Biochemist: This site poses a mixed problem. Part of it is a greasy hollow between helices, and beside that runs a loop with exposed backbone and charged side chains. A binder has to fill the first and satisfy the second. The target is the C-terminal domain of an archaeal minichromosome maintenance (MCM) protein, and the binder is a nanobody.

Target, MCM C-terminal domain: MGELENFLSLRPQARARYLTILKLLINPLRWSEVRAGVSVKLKREVSDKQLTHYLKELIDYGLIEKPITST
Starting nanobody: QVQLQESGGGLVQAGGSLRLSCAASGGIDSTNAIGWFRQAPGKEREFVAASSGRGGITYYADSVRGRFTISRDNAKNTVYLEMNSLKPEDTAVYYCAATGRFYLIGRFEQYIDFWGQGTQVTVSS

The two are predicted to dock like this:
């Protein structure tokens, strides 16, 4: 609880975007599913590059876990 | 190419201890969460414990809390399950597990894509 508010307080301009991503991840999702959900909720506000950045920030802070990347 | 290999299982007396190892490779590294599940004969596979990829947060099923400890050696890309105060009901095949999905911290158990072959733990009374 406090960790989420600490994270968001440092990133006030993107608060709604982070909360949208976290709500989508109530069920675990692959990248393409996250992208699709963000497009429905936020339309054209978030580019793929921005989405990748937001996911990385959430991972680095410890709010979500990184998927295994198959190559 | 993704590989999870468990080891360290065996026969132990009730009250005893074992340490299981899960060696990870092929696209799994210290930034990925790894967990343990177990399956007793005639039962469904159940969650035991998980270690977050950032190395700080651990999760335990209620049935093992206080008795089992999950830990991680990032240099070896290996996750350990230290099992103490073992009971006959802990008898099961123990599986290492990982996922290819994004998920909220603490929600490891619902969508596992990758499993090891398992290691048998037998606790005699």
């Amino acid at each position: 609880m406090g960790e989420l508010e600490n994270f968001l307080s440092l990133r006030p301009q993107a608060r709604a975007r982070y909360l949208t991503i976290l709500k989508l991840l109530i069920n675990p999702l692959r990248w393409s599913e996250v992208r699709a959900g963000v497009s429905v909720k936020l339309k054209r506000e978030v580019s793929d590059k921005q989405l990748t950045h937001y996911l990385k920030e959430l991972i680095d802070y410890g709010l979500i876990e990184k998927p295994i990347t198959s190559t | 190419q993704v590989q999870l290999q468990e080891s360290g299982g065996g026969l132990v007396q009730a009250g005893g201890s074992l340490r299981l190892s899960c060696a990870a490779s092929g696209g799994i590294d210290s930034t990925n969460a790894i967990g343990w599940f177990r399956q007793a004969p005639g039962k469904e596979r159940e969650f035991v414990a998980a270690s977050s990829g950032r190395g700080g947060i651990t999760y335990y099923a209620d049935s093992v809390r206080g008795r089992f400890t999950i830990s991680r050696d990032n240099a070896k890309n290996t996750v350990y399950l230290e099992m103490n105060s073992l009971k006959p009901e802990d008898t099961a095949v123990y599986y290492c597990a990982a996922t290819g999905r994004f998920y909220l911290i603490g929600r490891f158990e619902q969508y596992i894509d990758f499993w090891g072959q398992g290691t048998q733990v037998t606790v005699s009374s």

Numbering runs sequentially along each chain. How does the starting design sit?

Structural biologist: Mostly through CDR3. Binder F102 fills the hollow formed by target L25, W31, L55 and I59, with L104 beside it on L22 and L25. Backbone hydrogen bonds link CDR3 to target L29, L63, E65 and I68. At the edges, binder R54 pairs with target D60, and D113 with R30. Bear in mind that these structures, and every change in binding we discuss, are computed predictions, not measurements.

Biochemist: The first candidate is R101P, in CDR3. R101 lies on target P28 and L29, close to the like-charged R30. What happens to binding in the R101P variant?

Structural biologist: It likely goes down, and by a lot, so the starting design stays the best design so far. The model finds no trustworthy placement for P101. Perhaps proline's rigid ring doesn't suit this stretch of the loop.

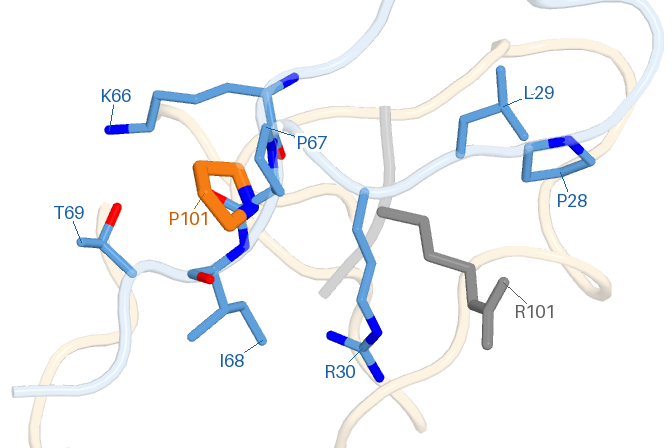
R101P, with the old side chain in gray, the new one in orange and target residues in blue, including P28, L29 and R30; the variant is laid onto the earlier design's pose. The close-ups each come from a single predicted structure, whose polar contacts are dashed; the text counts only contacts that most of the models share.

Biochemist: Next is N32Q+R101F. N32, in CDR1, hydrogen-bonds to the backbone of target K66 and P67 and touches I68. If you can, please tell me: with the N32Q+R101F variant, does the binder become less sticky toward the target?

Structural biologist: Yes, less sticky, by prediction, and neither edit is kept. Neither new side chain gets a reliable position. Phenylalanine removes the charge at 101 and glutamine is longer than asparagine, but the pair can't tell us which matters.

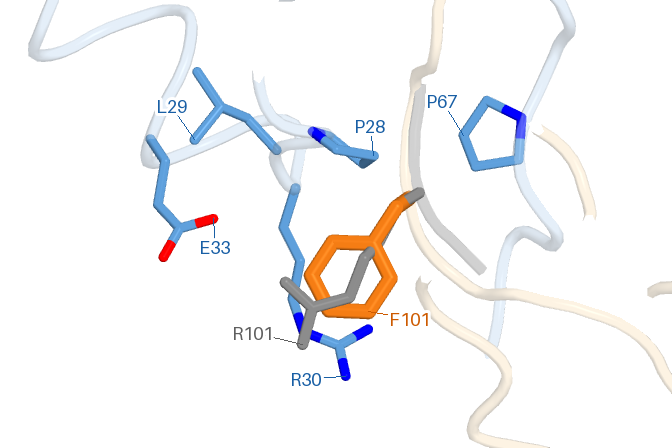
The R101F edit near target P28, L29, R30, E33 and P67.

Biochemist: The next candidate is S52I+R101G. S52, in CDR2, only grazes target E65. Verdict on S52I+R101G?

Structural biologist: Detrimental, with a large predicted loss, so the starting design still leads. The pose is again unreliable at both positions. Glycine strips away the whole side chain that covered target P28 and L29, which may contribute, though S52I could share the blame.

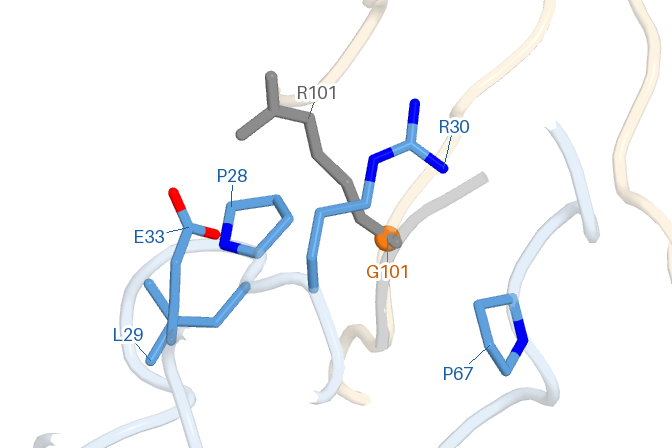
The R101G edit near target P28, L29, R30, E33 and P67.

Biochemist: Now Y103F, in CDR3. Y103 packs against target P28 and E65 and forms a backbone hydrogen bond with E65. What happens to binding in the Y103F variant?

Structural biologist: It likely goes up, so Y103F is carried forward. F103 keeps all those contacts. The tyrosine hydroxyl had no hydrogen bond to the target, so losing a polar group there probably costs little and may help. Elsewhere, binder G27 gains a backbone hydrogen bond with target T69, while R54 loses its packing on D60.

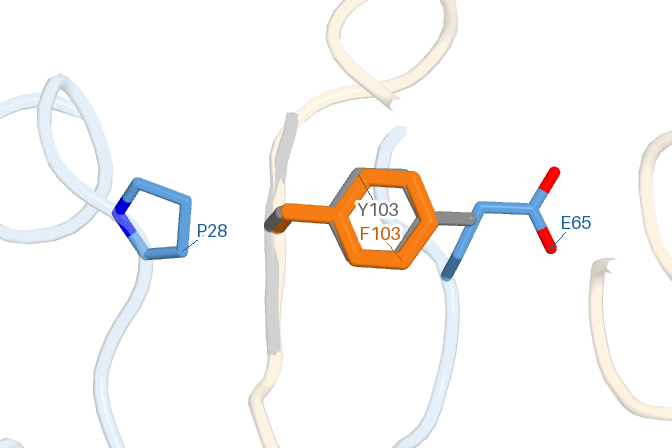
The Y103F edit beside target P28 and E65.

Biochemist: With F103 in place, F102S is next. F102 is the side chain in the hollow. If you can, please tell me: with the F102S variant, does the binder become less sticky toward the target?

Structural biologist: Yes, far less sticky, the prediction says, and F102 stays. F102 touches target L25, R30, W31, L55, I59 and P67; for S102 the model offers no dependable placement. A small, polar serine presumably can't fill a greasy space that held an aromatic ring.

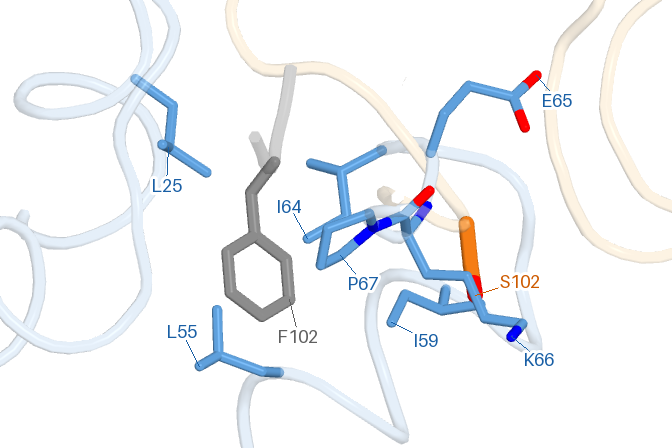
F102S near target L25, L55, I59, I64, E65, K66 and P67, with the variant laid onto the earlier design's pose.

Biochemist: G100H is also in CDR3. G100 has only fleeting contact with target R30, P67 and I68. Verdict on G100H?

Structural biologist: Beneficial, by prediction, so H100 joins F103 in the best design so far. H100 now packs on target I68, though binder V2 gives up its own contact there. The likely reason is simple: glycine has no side chain to offer, and histidine does.

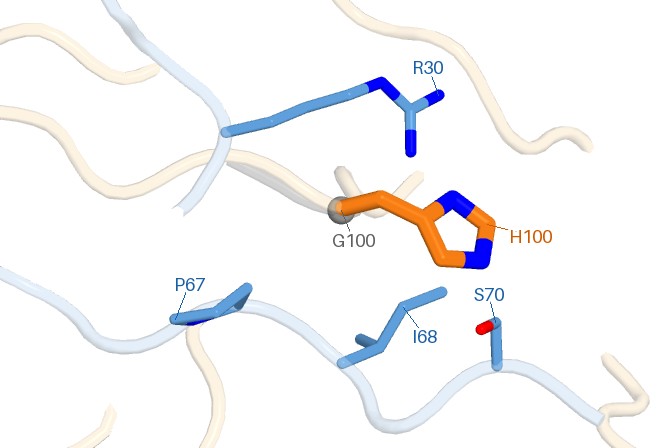
The G100H edit near target R30, P67, I68 and S70.

Biochemist: The next candidate changes two neighbours, F102I+F103T. What happens to binding in the F102I+F103T variant?

Structural biologist: It likely goes down sharply, and both phenylalanines stay. I102 keeps target L25, W31, L55 and P67 and adds I64, but loses R30 and I59. T103 keeps P28 and the backbone bond to E65, but no longer packs on E65. Two aromatic rings are gone, which plausibly leaves the site less well filled. The pair doesn't say which loss weighs more.

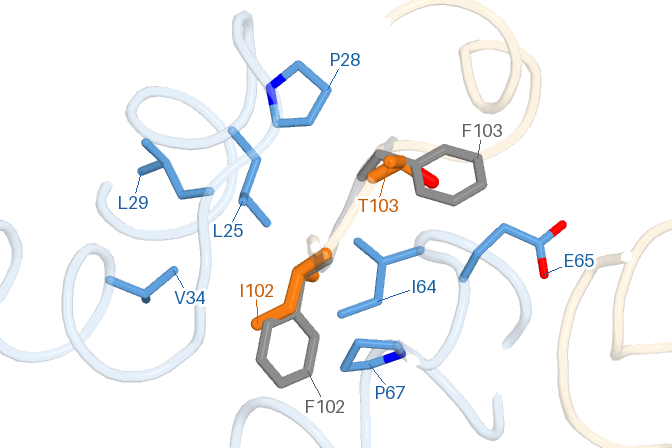
F102I+F103T near target L25, P28, L29, V34, I64, E65 and P67.

Biochemist: Then S52R+L104V. S52 now hydrogen-bonds to target E65, and L104 packs on L22, L25 and I26. If you can, please tell me: with the S52R+L104V variant, does the binder become less sticky toward the target?

Structural biologist: Yes, much less sticky, as modelled, and neither edit is kept. That is surprising at 52, where R52 forms a salt bridge with target E65. V104 is smaller and keeps only L25. The contacts alone don't explain so large a drop, and the two edits can't be separated.

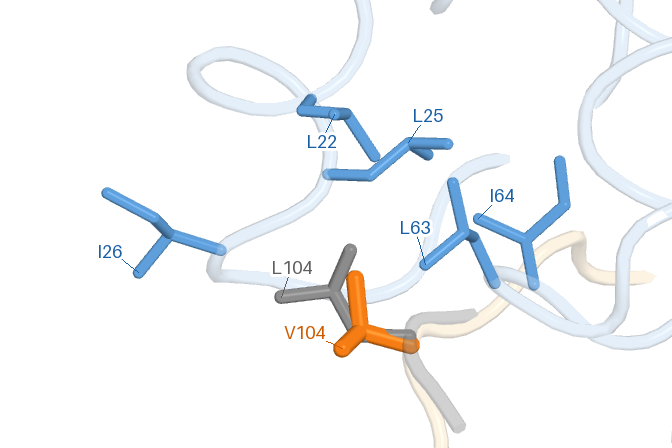
The L104V edit near target L22, L25, I26, L63 and I64.

Biochemist: Another pair is T31R+L104I. T31, in CDR1, hydrogen-bonds to target K66. Verdict on T31R+L104I?

Structural biologist: Neutral, according to the prediction, so the best design so far is unchanged. R31 makes a salt bridge with target D60 and packs on K66. I104, like V104 before it, keeps only L25. So losing L22 and I26 isn't necessarily ruinous; the new charge pair may compensate, but that is a guess.

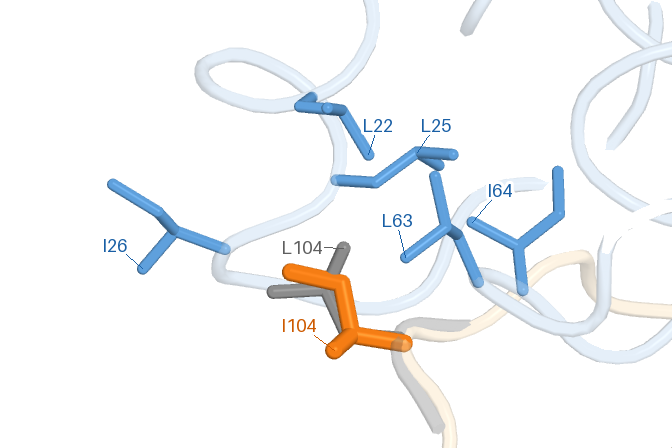
The L104I edit near target L22, L25, I26, L63 and I64.

Biochemist: R107K is a gentler swap in CDR3, since R107 just brushes target I26. What happens to binding in the R107K variant?

Structural biologist: It likely stays put, and R107 remains. K107 makes no lasting contact. Both side chains are positively charged and neither finds a real partner, so little seems to be at stake.

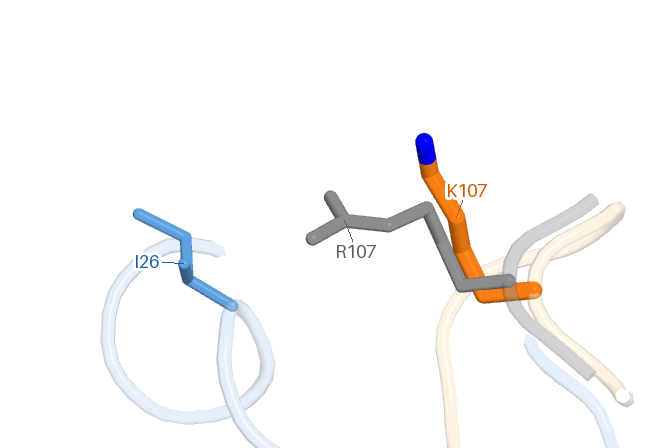
The R107K edit near target I26.

Biochemist: Next, R101D+F102L, which reverses the charge beside target R30 and shortens the side chain in the hollow. If you can, please tell me: with the R101D+F102L variant, does the binder become less sticky toward the target?

Structural biologist: Yes, far less sticky, in the prediction, so R101 and F102 both stay. On charge alone, D101 might look welcome near target R30, yet the model can't place either new side chain with confidence. Leucine also lacks phenylalanine's ring, and the two effects remain tangled.

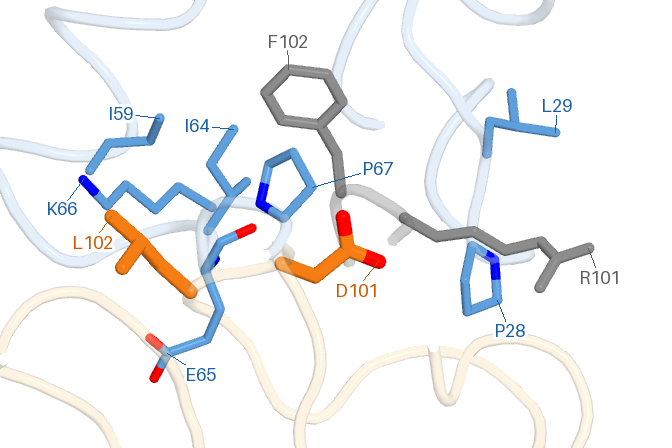
R101D+F102L near target P28, L29, I59, I64, E65, K66 and P67, with the variant laid onto the earlier design's pose.

Biochemist: The next candidate is R54P+L104F. R54, in CDR2, now has only light contact with target I59, D60 and E65. Verdict on R54P+L104F?

Structural biologist: Neutral, as predicted, and neither is adopted. F104 keeps target L22 and L25 and trades I26 for I64, so another greasy side chain seems tolerable there. P54 gives up the charge but still grazes E65.

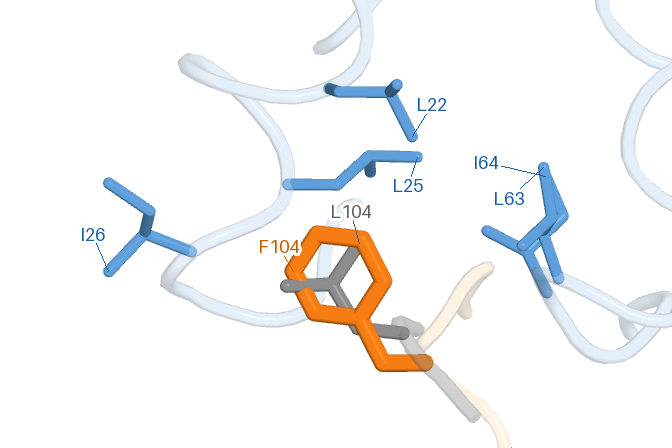
The L104F edit near target L22, L25, I26, L63 and I64.

Biochemist: In CDR1, A33 packs on target E65, and A33F puts a large ring there. What happens to binding in the A33F variant?

Structural biologist: It likely stays put, so A33 is retained. F33 touches the same single residue, E65. A bigger greasy surface against a charged side chain probably has little to gain.

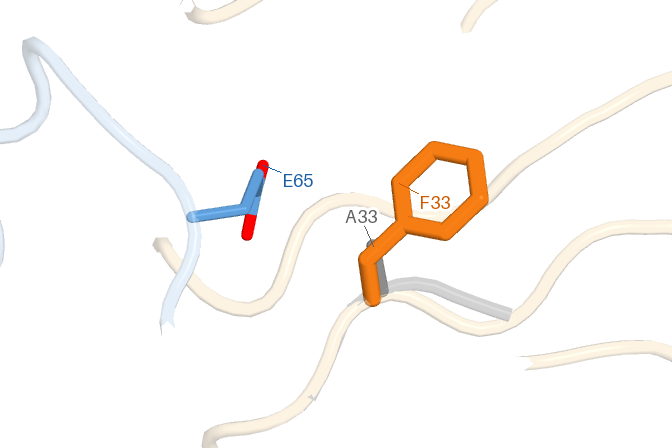
The A33F edit beside target E65.

Biochemist: Now G55R+I105A. G55, in CDR2, has no lasting contact; I105, in CDR3, packs on target L63 and E65 and has a backbone hydrogen bond with L63. If you can, please tell me: with the G55R+I105A variant, does the binder become less sticky toward the target?

Structural biologist: No, it becomes stickier, by prediction, and both edits are carried forward. R55 forms a salt bridge with target E3 and hydrogen-bonds to the backbone of Y61. A105 keeps the L63 contacts but drops the packing on E65. The new charge pair is a plausible source of the gain, though the edits weren't separated.

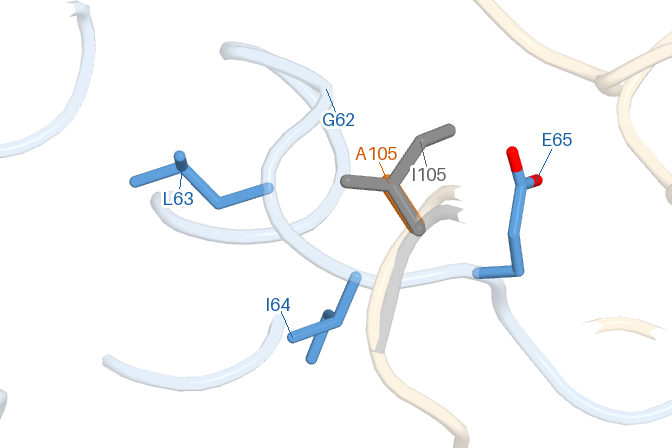
The I105A edit near target G62, L63, I64 and E65.

Biochemist: On that design comes T31V+F102L. Verdict on T31V+F102L?

Structural biologist: Detrimental, with a large predicted drop, so T31 and F102 stay. L102 still reaches target L25, W31, L55 and P67 but loses R30, I59 and K66. V31 packs on K66 but can't replace threonine's hydrogen bond. The smaller, non-aromatic side chain at 102 is a likely contributor, not a proven one.

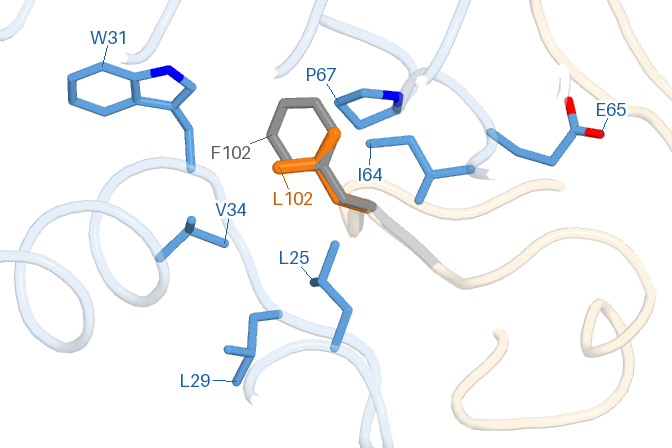
The F102L edit near target L25, L29, W31, V34, I64, E65 and P67.

Biochemist: H100F+Y111R changes two CDR3 positions. H100 packs on target I68 and hydrogen-bonds to S70; Y111 packs on N27 and P28. What happens to binding in the H100F+Y111R variant?

Structural biologist: It likely goes up, and both edits are kept. F100 loses the hydrogen bond but packs on target R30, I68 and S70. R111 stays on P28 and hydrogen-bonds to its backbone. Binder R101 loses a salt bridge with target E33. Broader greasy contact at 100 may help, but credit belongs to the pair.

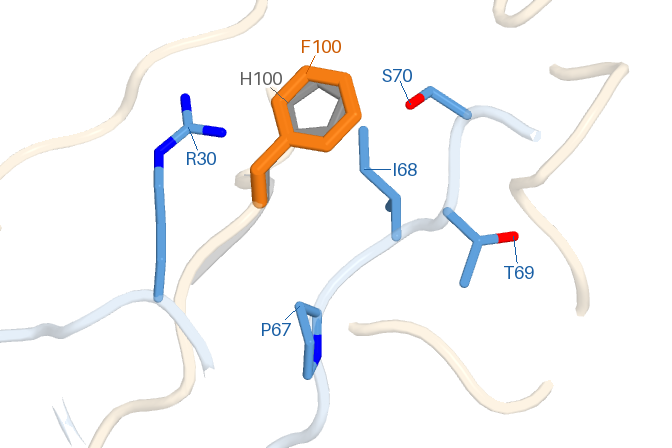
The H100F edit near target R30, P67, I68, T69 and S70.

Biochemist: F102S comes round again, this time on the improved design, where F102 also touches target K66. If you can, please tell me: with the F102S variant, does the binder become less sticky toward the target?

Structural biologist: Yes, far less sticky, by prediction, and F102 stays. S102 again has no believable placement. The other edits evidently don't make up for losing the ring.

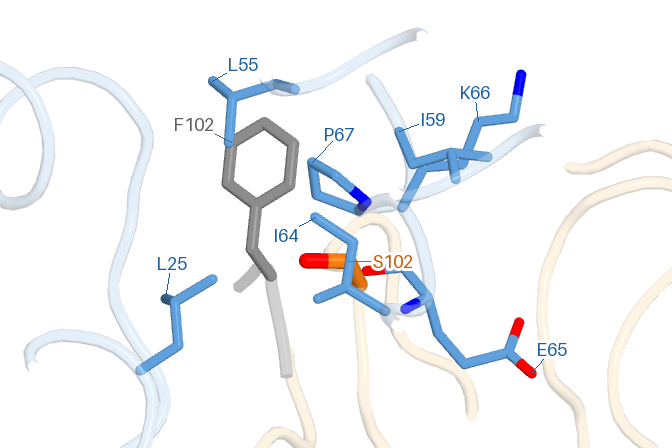
F102S near target L25, L55, I59, I64, E65, K66 and P67, with the variant laid onto the earlier design's pose.

Biochemist: So which design finishes on top?

Structural biologist: The one carrying G55R, G100F, F103 in place of Y103, I105A and Y111R. Its predicted gain over the start is large.

Final nanobody: QVQLQESGGGLVQAGGSLRLSCAASGGIDSTNAIGWFRQAPGKEREFVAASSGRRGITYYADSVRGRFTISRDNAKNTVYLEMNSLKPEDTAVYYCAATFRFFLAGRFEQRIDFWGQGTQVTVSS

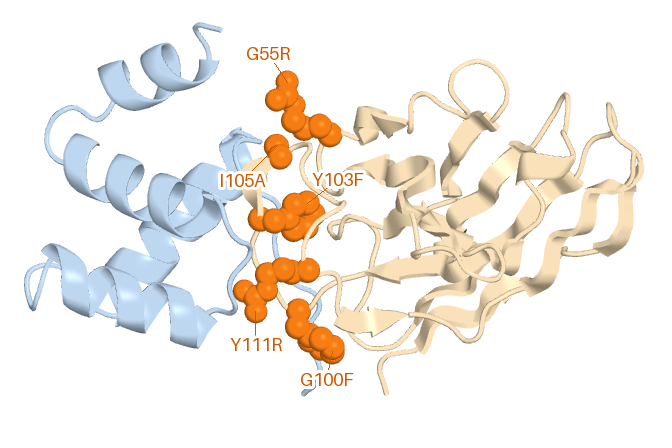
The whole final complex, with the target in pale blue, the binder in pale orange and the side chains that differ from the start as orange spheres.

Biochemist: What does this target want from a binder, then?

Structural biologist: Above all, the predictions favor a phenylalanine at 102 in the greasy hollow. Serine alone fails there twice, and isoleucine and leucine appear only in candidates that fall sharply. Keep R101 too: proline alone is costly, and phenylalanine, glycine and aspartate all come in losing pairs. Being near target R30 isn't reason enough to remove it.

At 103, phenylalanine is preferred to tyrosine. At 100, a side chain that packs on target I68 beats glycine, with phenylalanine favored alongside R111. Position 104 wants something greasy; isoleucine and phenylalanine hold steady in pairs, while valine's failure is clouded by S52R. Alanine is acceptable at 105, at least with R55, whose own contacts are not among the confident ones in the final complex.

Around that core, preserve the backbone hydrogen bonds to target L29, L63, E65 and I68, and the pairing of D113 with R30. N32 also looks worth keeping for its bonds to the K66 and P67 backbone, though its only test came with R101F. Avoid small or polar side chains in the hollow, and don't expect extra bulk at 33 or a new salt bridge at 52 to bring a gain by itself.